# Designing a minibinder against a response regulator domain

How does a small helical protein grip a surface where arginines and lysines sit among aromatic and aliphatic side chains? Nonpolar surface has to be covered without stranding the charges beside it. That is the problem posed by this site on a response regulatory domain-containing protein from Gammaproteobacteria.

Target sequence: MKLLIVEDGQYKSERVVEYIETTFDSFEISIACSYSTGVKFIVEERPEIVILDMSLPTFDEVNGQGGGDKRMYGGLDIARQIQRRKINSSFLFLTQHESFTENPKLGKRSDIDRMAKETYAELYLGYIYYEHNGFKWKDELKDILSSYA

Starting binder, 65 residues: MMKEVYKYFNTIPYEMSDEKQNEKLYKFIKKNISQLTEEEVKDLIIILDIDEEDAEELLELKKSQ

Modelled complex:
């Protein structure tokens, strides 16, 4: 089963990959580090599951030069494209942010979770708060992914 | 020029309607199309989800250059 992680943080992506690989043996994991490479992978490879960070650079870092400026709702942009293109990829958010300042209507985790449930229905798997020092994200991720194992 | 297109995309708020977003992106790509290769235009159409009609126009413009 193909699983894509869209995440620009190397330490976070490595920890997430390690946890999934040690907990399950059913996933073929790929990583995209930007909005643009994430969208290309989804369109071309049609992964069954996508784990989305919310804030994403628009393009990858090249030769030590930074990628594009971060787009605060980049994960939501990708989710919208999955739905618009009628791609049968389920997705969840795994992000270090519980609040966002660009849009009051989407200012909190609960606001985004409610909108995503209403807009994306069965494609949307949930919203997980990631914390390096915590283990709760691991339990939440395991609960979601166990129905696909 | 790809970086400039992505910088322009970043100025468009998430909440903008799909129709208005497409209009802005299409016009920006069209204005700068001489600075983009055909392959870059094809990539932008996919990545930015340009509407089919507008995508066809952009590709026809590249062929005529």
């Amino acid at each position: 089963m193909k699983l894509l992680i869209v995440e620009d943080g190397q330490y976070k992506s490595e920890r997430v990959v390690e946890y999934i690989e040690t907990t399950f043996d059913s996933f073929e994991i790929s990583i995209a580090c930007s909005y643009s490479t994430g969208v290309k992978f989804i369109v071309e490879e049609r992964p069954e599951i996508v784990i989305l960070d919310m804030s994403l650079p628009t393009f990858d870092e090249v030769n030590g030069q930074g990628g594009g400026d971060k787009r605060m709702y980049g994960g939501l942009d990708i989710a919208r494209q999955i739905q618009r293109r009628k791609i049968n990829s389920s997705f969840l958010f795994l992000t270090q942010h519980e609040s966002f300042t660009e849009n009051p209507k989407l200012g909190k985790r609960s606001d985004i979770d409610r909108m995503a449930k209403e807009t994306y229905a069965e494609l949307y798997l949930g919203y997980i708060y990631y914390e390096h020092n915590g283990f709760k994200w691991k339990d939440e991720l395991k609960d979601i992914l166990s129905s696909y194992a | 020029m790809m970086k400039e297109v992505y910088k322009y995309f970043n100025t468009i708020p998430y909440e903008m309607s799909d129709e208005k977003q497409n209009e802005k992106l299409y016009k920006f790509i069209k204005k700068n199309i001489s600075q983009l290769t055909e392959e870059e235009v094809k990539d932008l159409i996919i990545i930015l989800d340009i509407d089919e009609e507008d995508a066809e126009e952009l590709l026809e413009l590249k062929k005529s250059q």

All structures and binding outcomes here are computed, with nothing measured. Each design is compared with its parent, the best binder up to that point, and mutations are always in the binder.

## Helix 1 and the loop after it

The first design combines K3→Q and F9→A. K3 rests against target F59, while F9 contacts target Y35 and R71 and hydrogen-bonds to R71 through the backbone. The pair scores far below the parent, with no reliable docking. Losing the ring is a plausible cause, but the mutations are not separated.

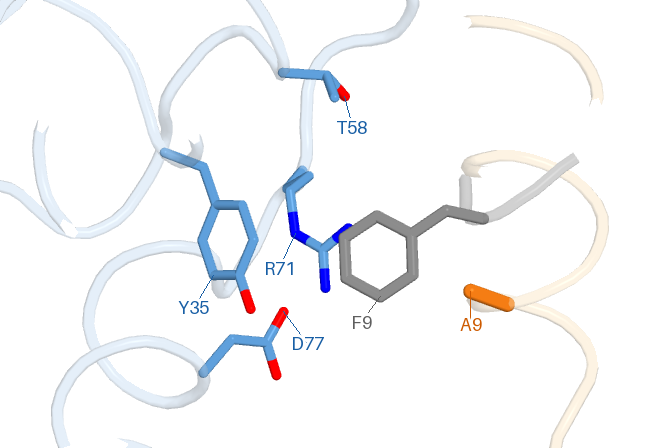
F9→A beside target Y35, T58, R71 and D77, with the old side chain gray, the new one orange and target residues blue. Here and below, any dashes link polar atoms that lie close in one sampled model; the text counts only contacts that most of the models share.

M16→L changes a loop residue that only grazes target R80. Predicted affinity decreases sharply, and the binder has no dependable placement. So faint a contact does not explain the loss.

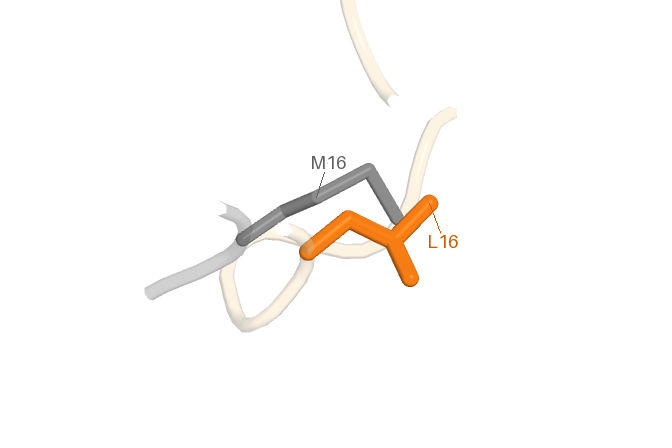
M16→L, with no target residue close enough to be drawn.

## Helix 2 and the target's arginines

Q21→K replaces another residue at the fringe of target R80, this time in helix 2. It is predicted to improve binding and is carried forward. The lysine sits near the like charge of R80, so the contacts do not account for the gain.

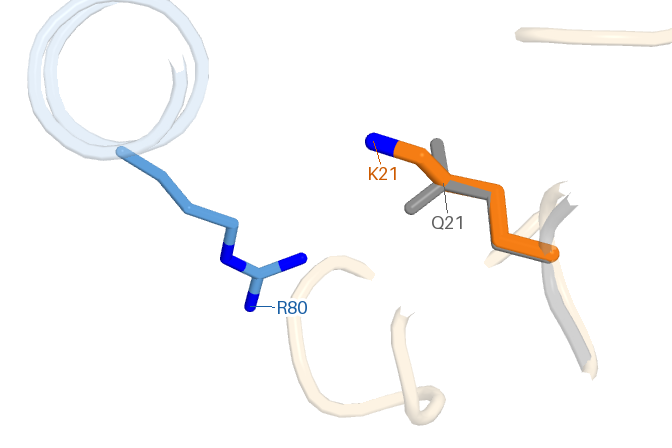
Q21→K with target R80.

D18→E lengthens an acid that forms salt bridges with target R80 and R84. The design scores level with the parent, and D18 stays. Glutamate keeps both bridges and lies along both arginines, though binder E15 loses its hydrogen bond to target N103. Either acid appears to suit this basic patch.

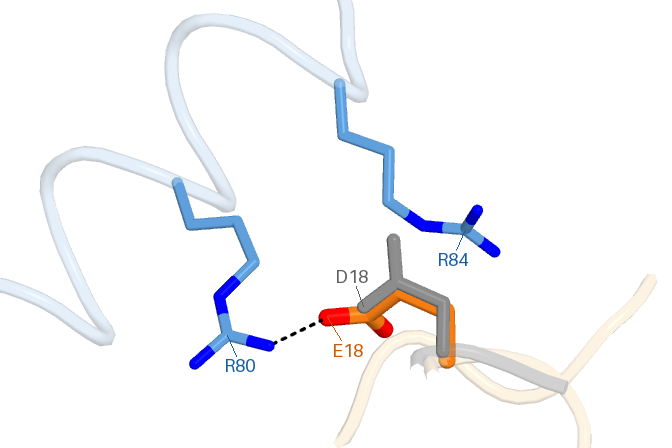
D18→E with target R80 and R84.

## Helix 3 and the surrounding positions

L48→K puts a charge in helix 3, where the leucine just brushes target Q81. This is a much poorer predicted binder, with no trustworthy pose. The position may need a hydrophobic residue to support the helix, or may tolerate positive charge badly on so basic a surface.

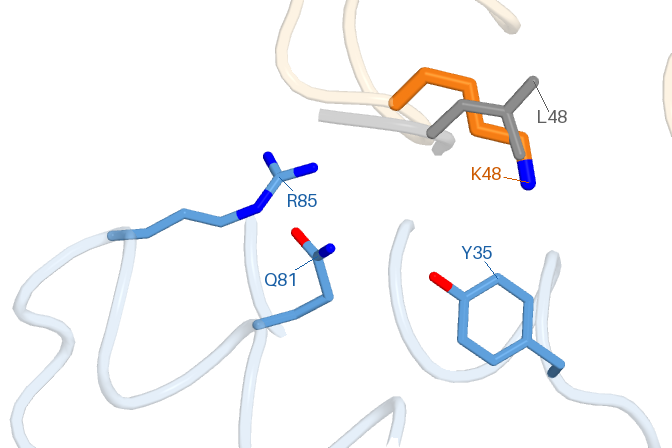
L48→K with target Y35, Q81 and R85.

I45→M alters a residue in marginal contact with target R85. Predicted affinity is essentially unchanged, and the parent stays. Methionine is just as peripheral.

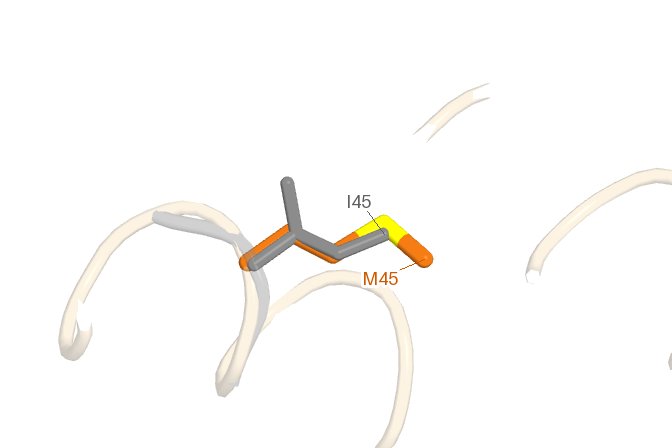
I45→M, with no target residue near enough to show.

Next come F9→Y and I47→H together. F9 lies against target Y35, T58 and R71, while I47 meets target Y35 and S36 and has a backbone hydrogen bond to Q81. The combination is expected to reduce affinity greatly, and no convincing complex emerges. Both mutations add polarity to nonpolar contacts, so either could be responsible.

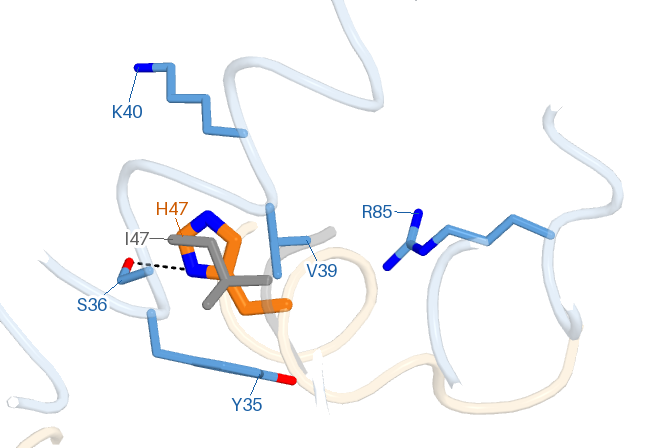
I47→H with target Y35, S36, V39, K40 and R85.

P13→S changes a loop residue that skims target R71. It scores about the same as the parent and is not kept. Serine makes the same slight contact, suggesting that the proline ring is dispensable.

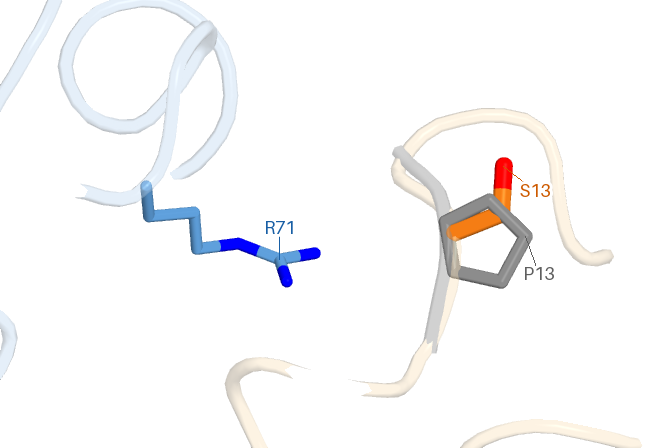
P13→S with target R71.

K21→Y and I45→W introduce aromatic rings at positions close to target R80 and R85, respectively. Predicted affinity falls steeply. Y21 finds no lasting contact and W45 remains marginal. Binder D18 loses its salt bridge to target R80 and its packing with R84, and binder D51 loses its bridge to R84. One or both rings may shift the binder away from these arginines.

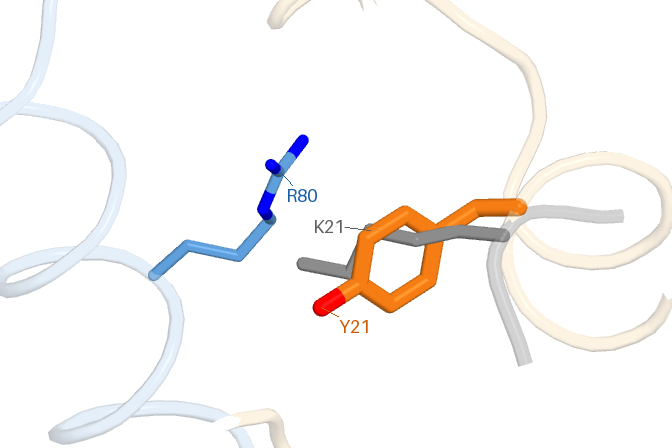
K21→Y with target R80.

Another design pairs L36→F, at a loop position with no stable target contact, and L48→F, at the edge of target Q81. It scores above the parent, and both mutations are kept. F36 still stays off the target, F48 lightly touches target Y35 and Q81, and binder D49 gains packing with target R84. Better packing within the binder might be the reason, though neither mutation can be credited alone.

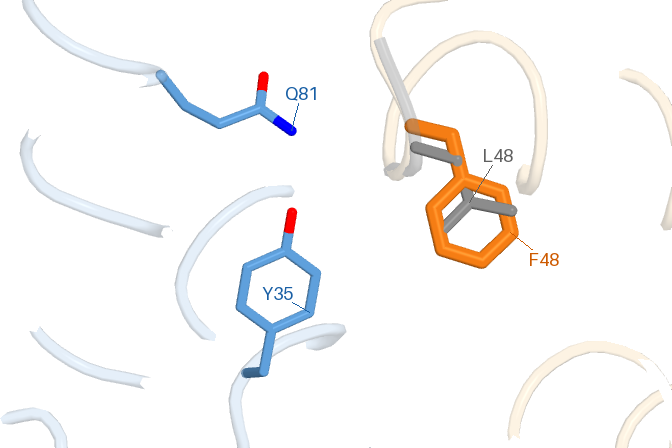
L48→F with target Y35 and Q81.

I47→Y enlarges the side chain that sits against target Y35 and S36. The mutation is predicted to impair binding severely. Tyrosine contacts target S36 and K40 but no longer packs with Y35, and the backbone hydrogen bond moves from Q81 to Y35. Although binder N10 gains a hydrogen bond to the backbone of target D69, the ring is probably too bulky to let helix 3 seat well.

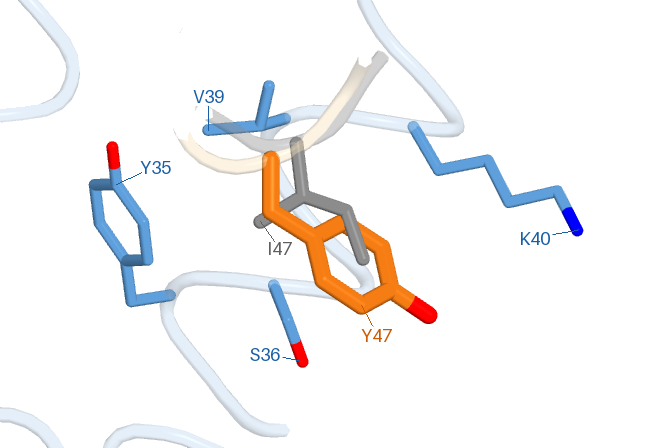
I47→Y with target Y35, S36, V39 and K40.

## The central loop and its flanking helices

N10→S comes with Y14→F. N10 touches target T58 and hydrogen-bonds to the backbone of K70. Y14 nestles among target Y73, L76, D77, R80 and L106, with a backbone hydrogen bond to R80. Predicted affinity decreases. F14 preserves those contacts, whereas S10 bonds to target D69 instead. Further off, binder I47 switches its backbone bond from target Q81 to R85, and binder D49 loses its salt bridge to R85.

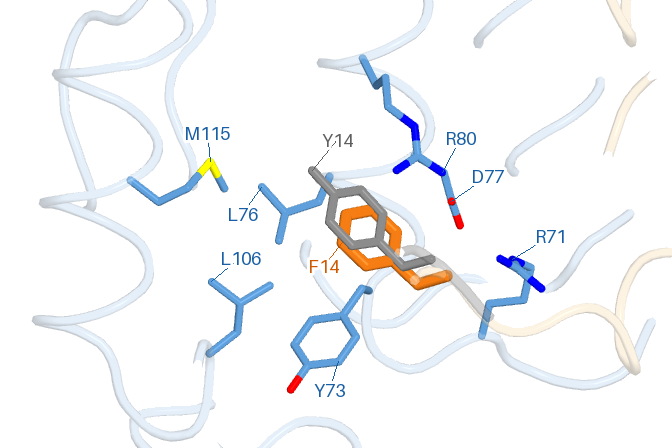
Y14→F, made alongside N10→S, with target R71, Y73, L76, D77, R80, L106 and M115.

Y14→F alone removes only the hydroxyl from the ring in that pocket. Predicted affinity holds steady, and the parent keeps its tyrosine. The contacts are unchanged, so the ring seems to matter more than the hydroxyl. The previous loss therefore probably comes from N10→S, alone or in combination.

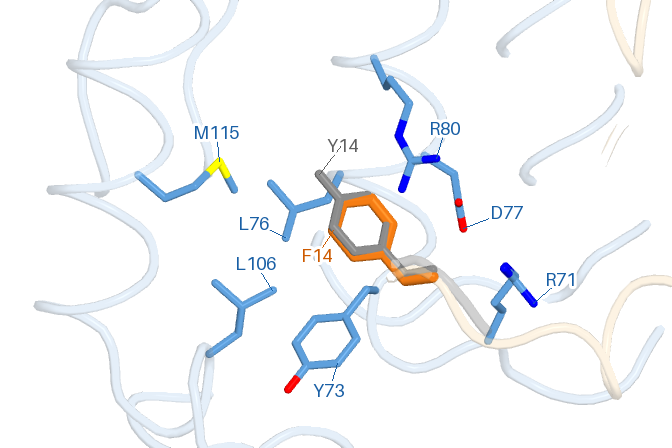
Y14→F with target R71, Y73, L76, D77, R80, L106 and M115.

D18→E returns in the current parent, where the aspartate still bridges target R80 and R84. Again the design scores about even and is not adopted. Glutamate retains the bridges and adds a hydrogen bond to target Q81, but binder I47 trades Q81 for R85, and binder D49 loses its R84 packing and R85 bridge. The gains and losses may cancel.

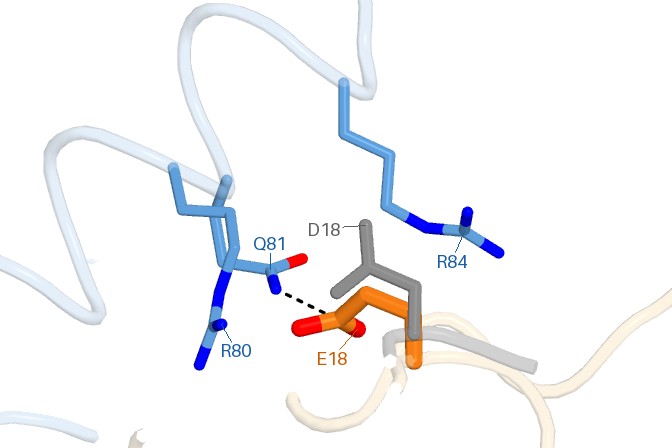
D18→E with target R80, Q81 and R84.

K3→H and K21→S replace a lysine that contacts target F59 and hydrogen-bonds to Q65, and another near target R80. The result is a poorer predicted binder. H3 keeps F59 but not Q65, S21 has no persistent partner, and binder I47 loses its bond to target Q81. Either lysine may be contributing.

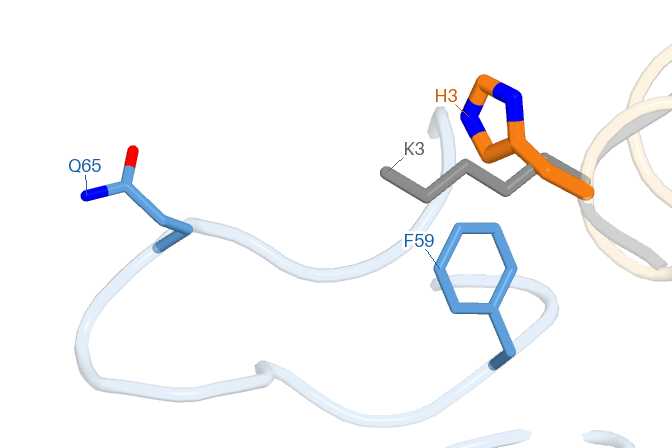
K3→H with target F59 and Q65.

## Helix 3 and the interface loops

I47→V trims the residue against target Y35 and S36, while D51→Y replaces a loop acid that now scarcely reaches target R84. Together they are expected to enhance affinity, and both are carried forward. V47 contacts target Y35, S36 and K40, with backbone hydrogen bonds to Y35 and Q81. Y51 lies against R84, and binder Y14 gains a hydrogen bond to target Y120. Valine may let the helix settle closer, and aromatic rings often pair well with arginine, but their contributions cannot be separated.

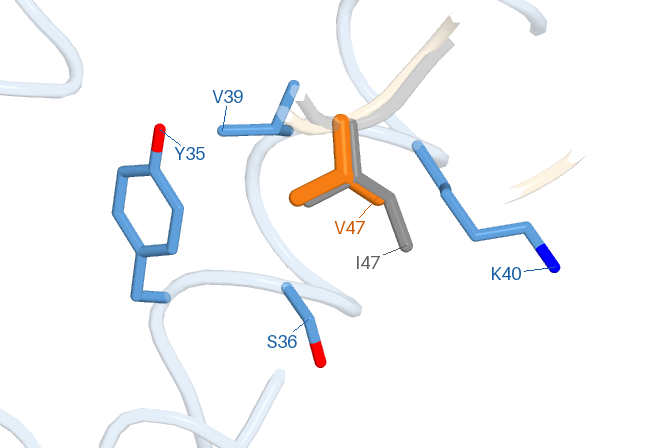
I47→V with target Y35, S36, V39 and K40.

Y14→R and D49→M change the ring in the target's Y73, L76 and L106 pocket and the acid bridging target R84 and R85. This design scores far below the parent. R14 keeps Y73 and forms a salt bridge with target D77, but leaves most of the pocket and approaches the like charge of R71. M49 touches R84 and R85 but cannot pair with their charges. Binder F9 and N10 also lose contacts, despite new hydrogen bonds from N10 and V47. Either mutation could plausibly do the damage.

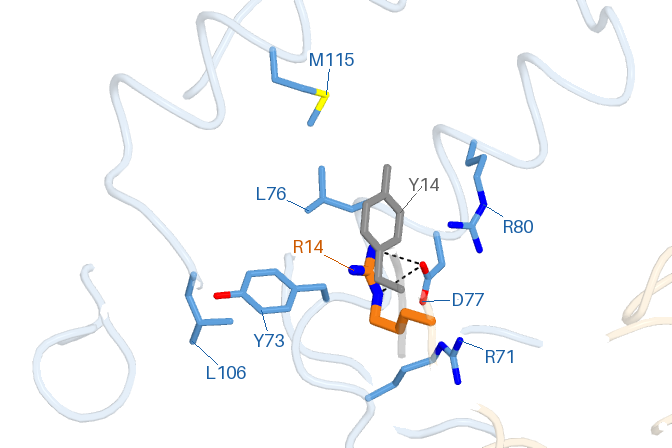
Y14→R with target R71, Y73, L76, D77, R80, L106 and M115.

I12→Y and F48→R alter a loop residue with a backbone hydrogen bond to target R71 and a ring that grazes target Y35 and Q81. Predicted affinity drops heavily, and the binding mode becomes uncertain. The result echoes L48→K, suggesting trouble with positive charge there, although I12→Y may share the blame.

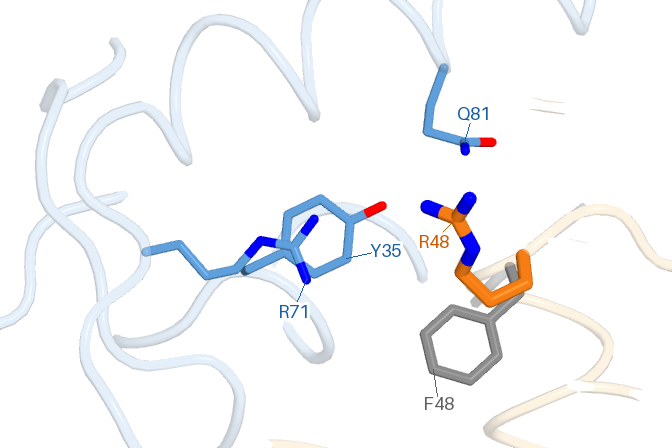
F48→R with target Y35, R71 and Q81.

## The whole interface

The best design carries Q21→K, L36→F, I47→V, L48→F and D51→Y. It scores far above the starting binder and has a confidently predicted interface.

Final sequence: MMKEVYKYFNTIPYEMSDEKKNEKLYKFIKKNISQFTEEEVKDLIIVFDIYEEDAEELLELKKSQ

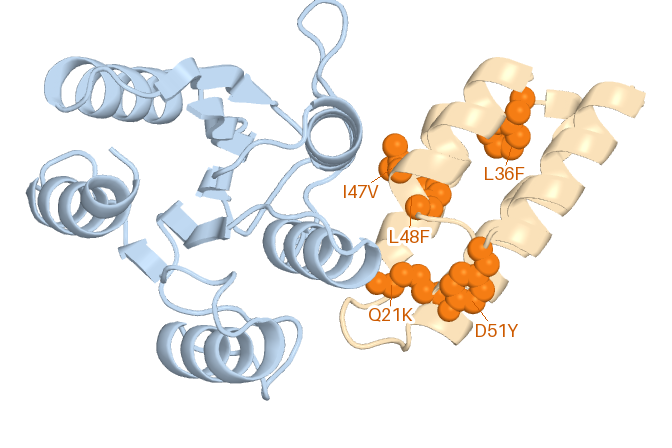
The final complex, with the target pale blue, the binder pale orange and side chains that differ from the start as orange spheres.

The predictions favor aromatic rings across the nonpolar surface: binder Y6 against target S36, T58 and F59, F9 against Y35, T58 and R71, and tyrosine or phenylalanine at 14 in the Y73, L76 and L106 pocket. Binder position 47 suits a compact branched side chain, and 48 a hydrophobic one.

Around the target's basic residues, the best model has binder D43 paired with K40, D18 with R80 (glutamate does as well), D49 with R84 and R85, and Y51 against R84. Lysine is favored at binder position 21, where it forms a salt bridge with target D77 in the final model despite nearby R71 and R80. Binder N10 and M16 are worth keeping.

The predictions argue against a large ring at binder position 47, positive charge at 48 and leucine at 16. Giving up the ring at 9 or 14, or the acid at 49, also looks risky, though that evidence comes only from paired mutations.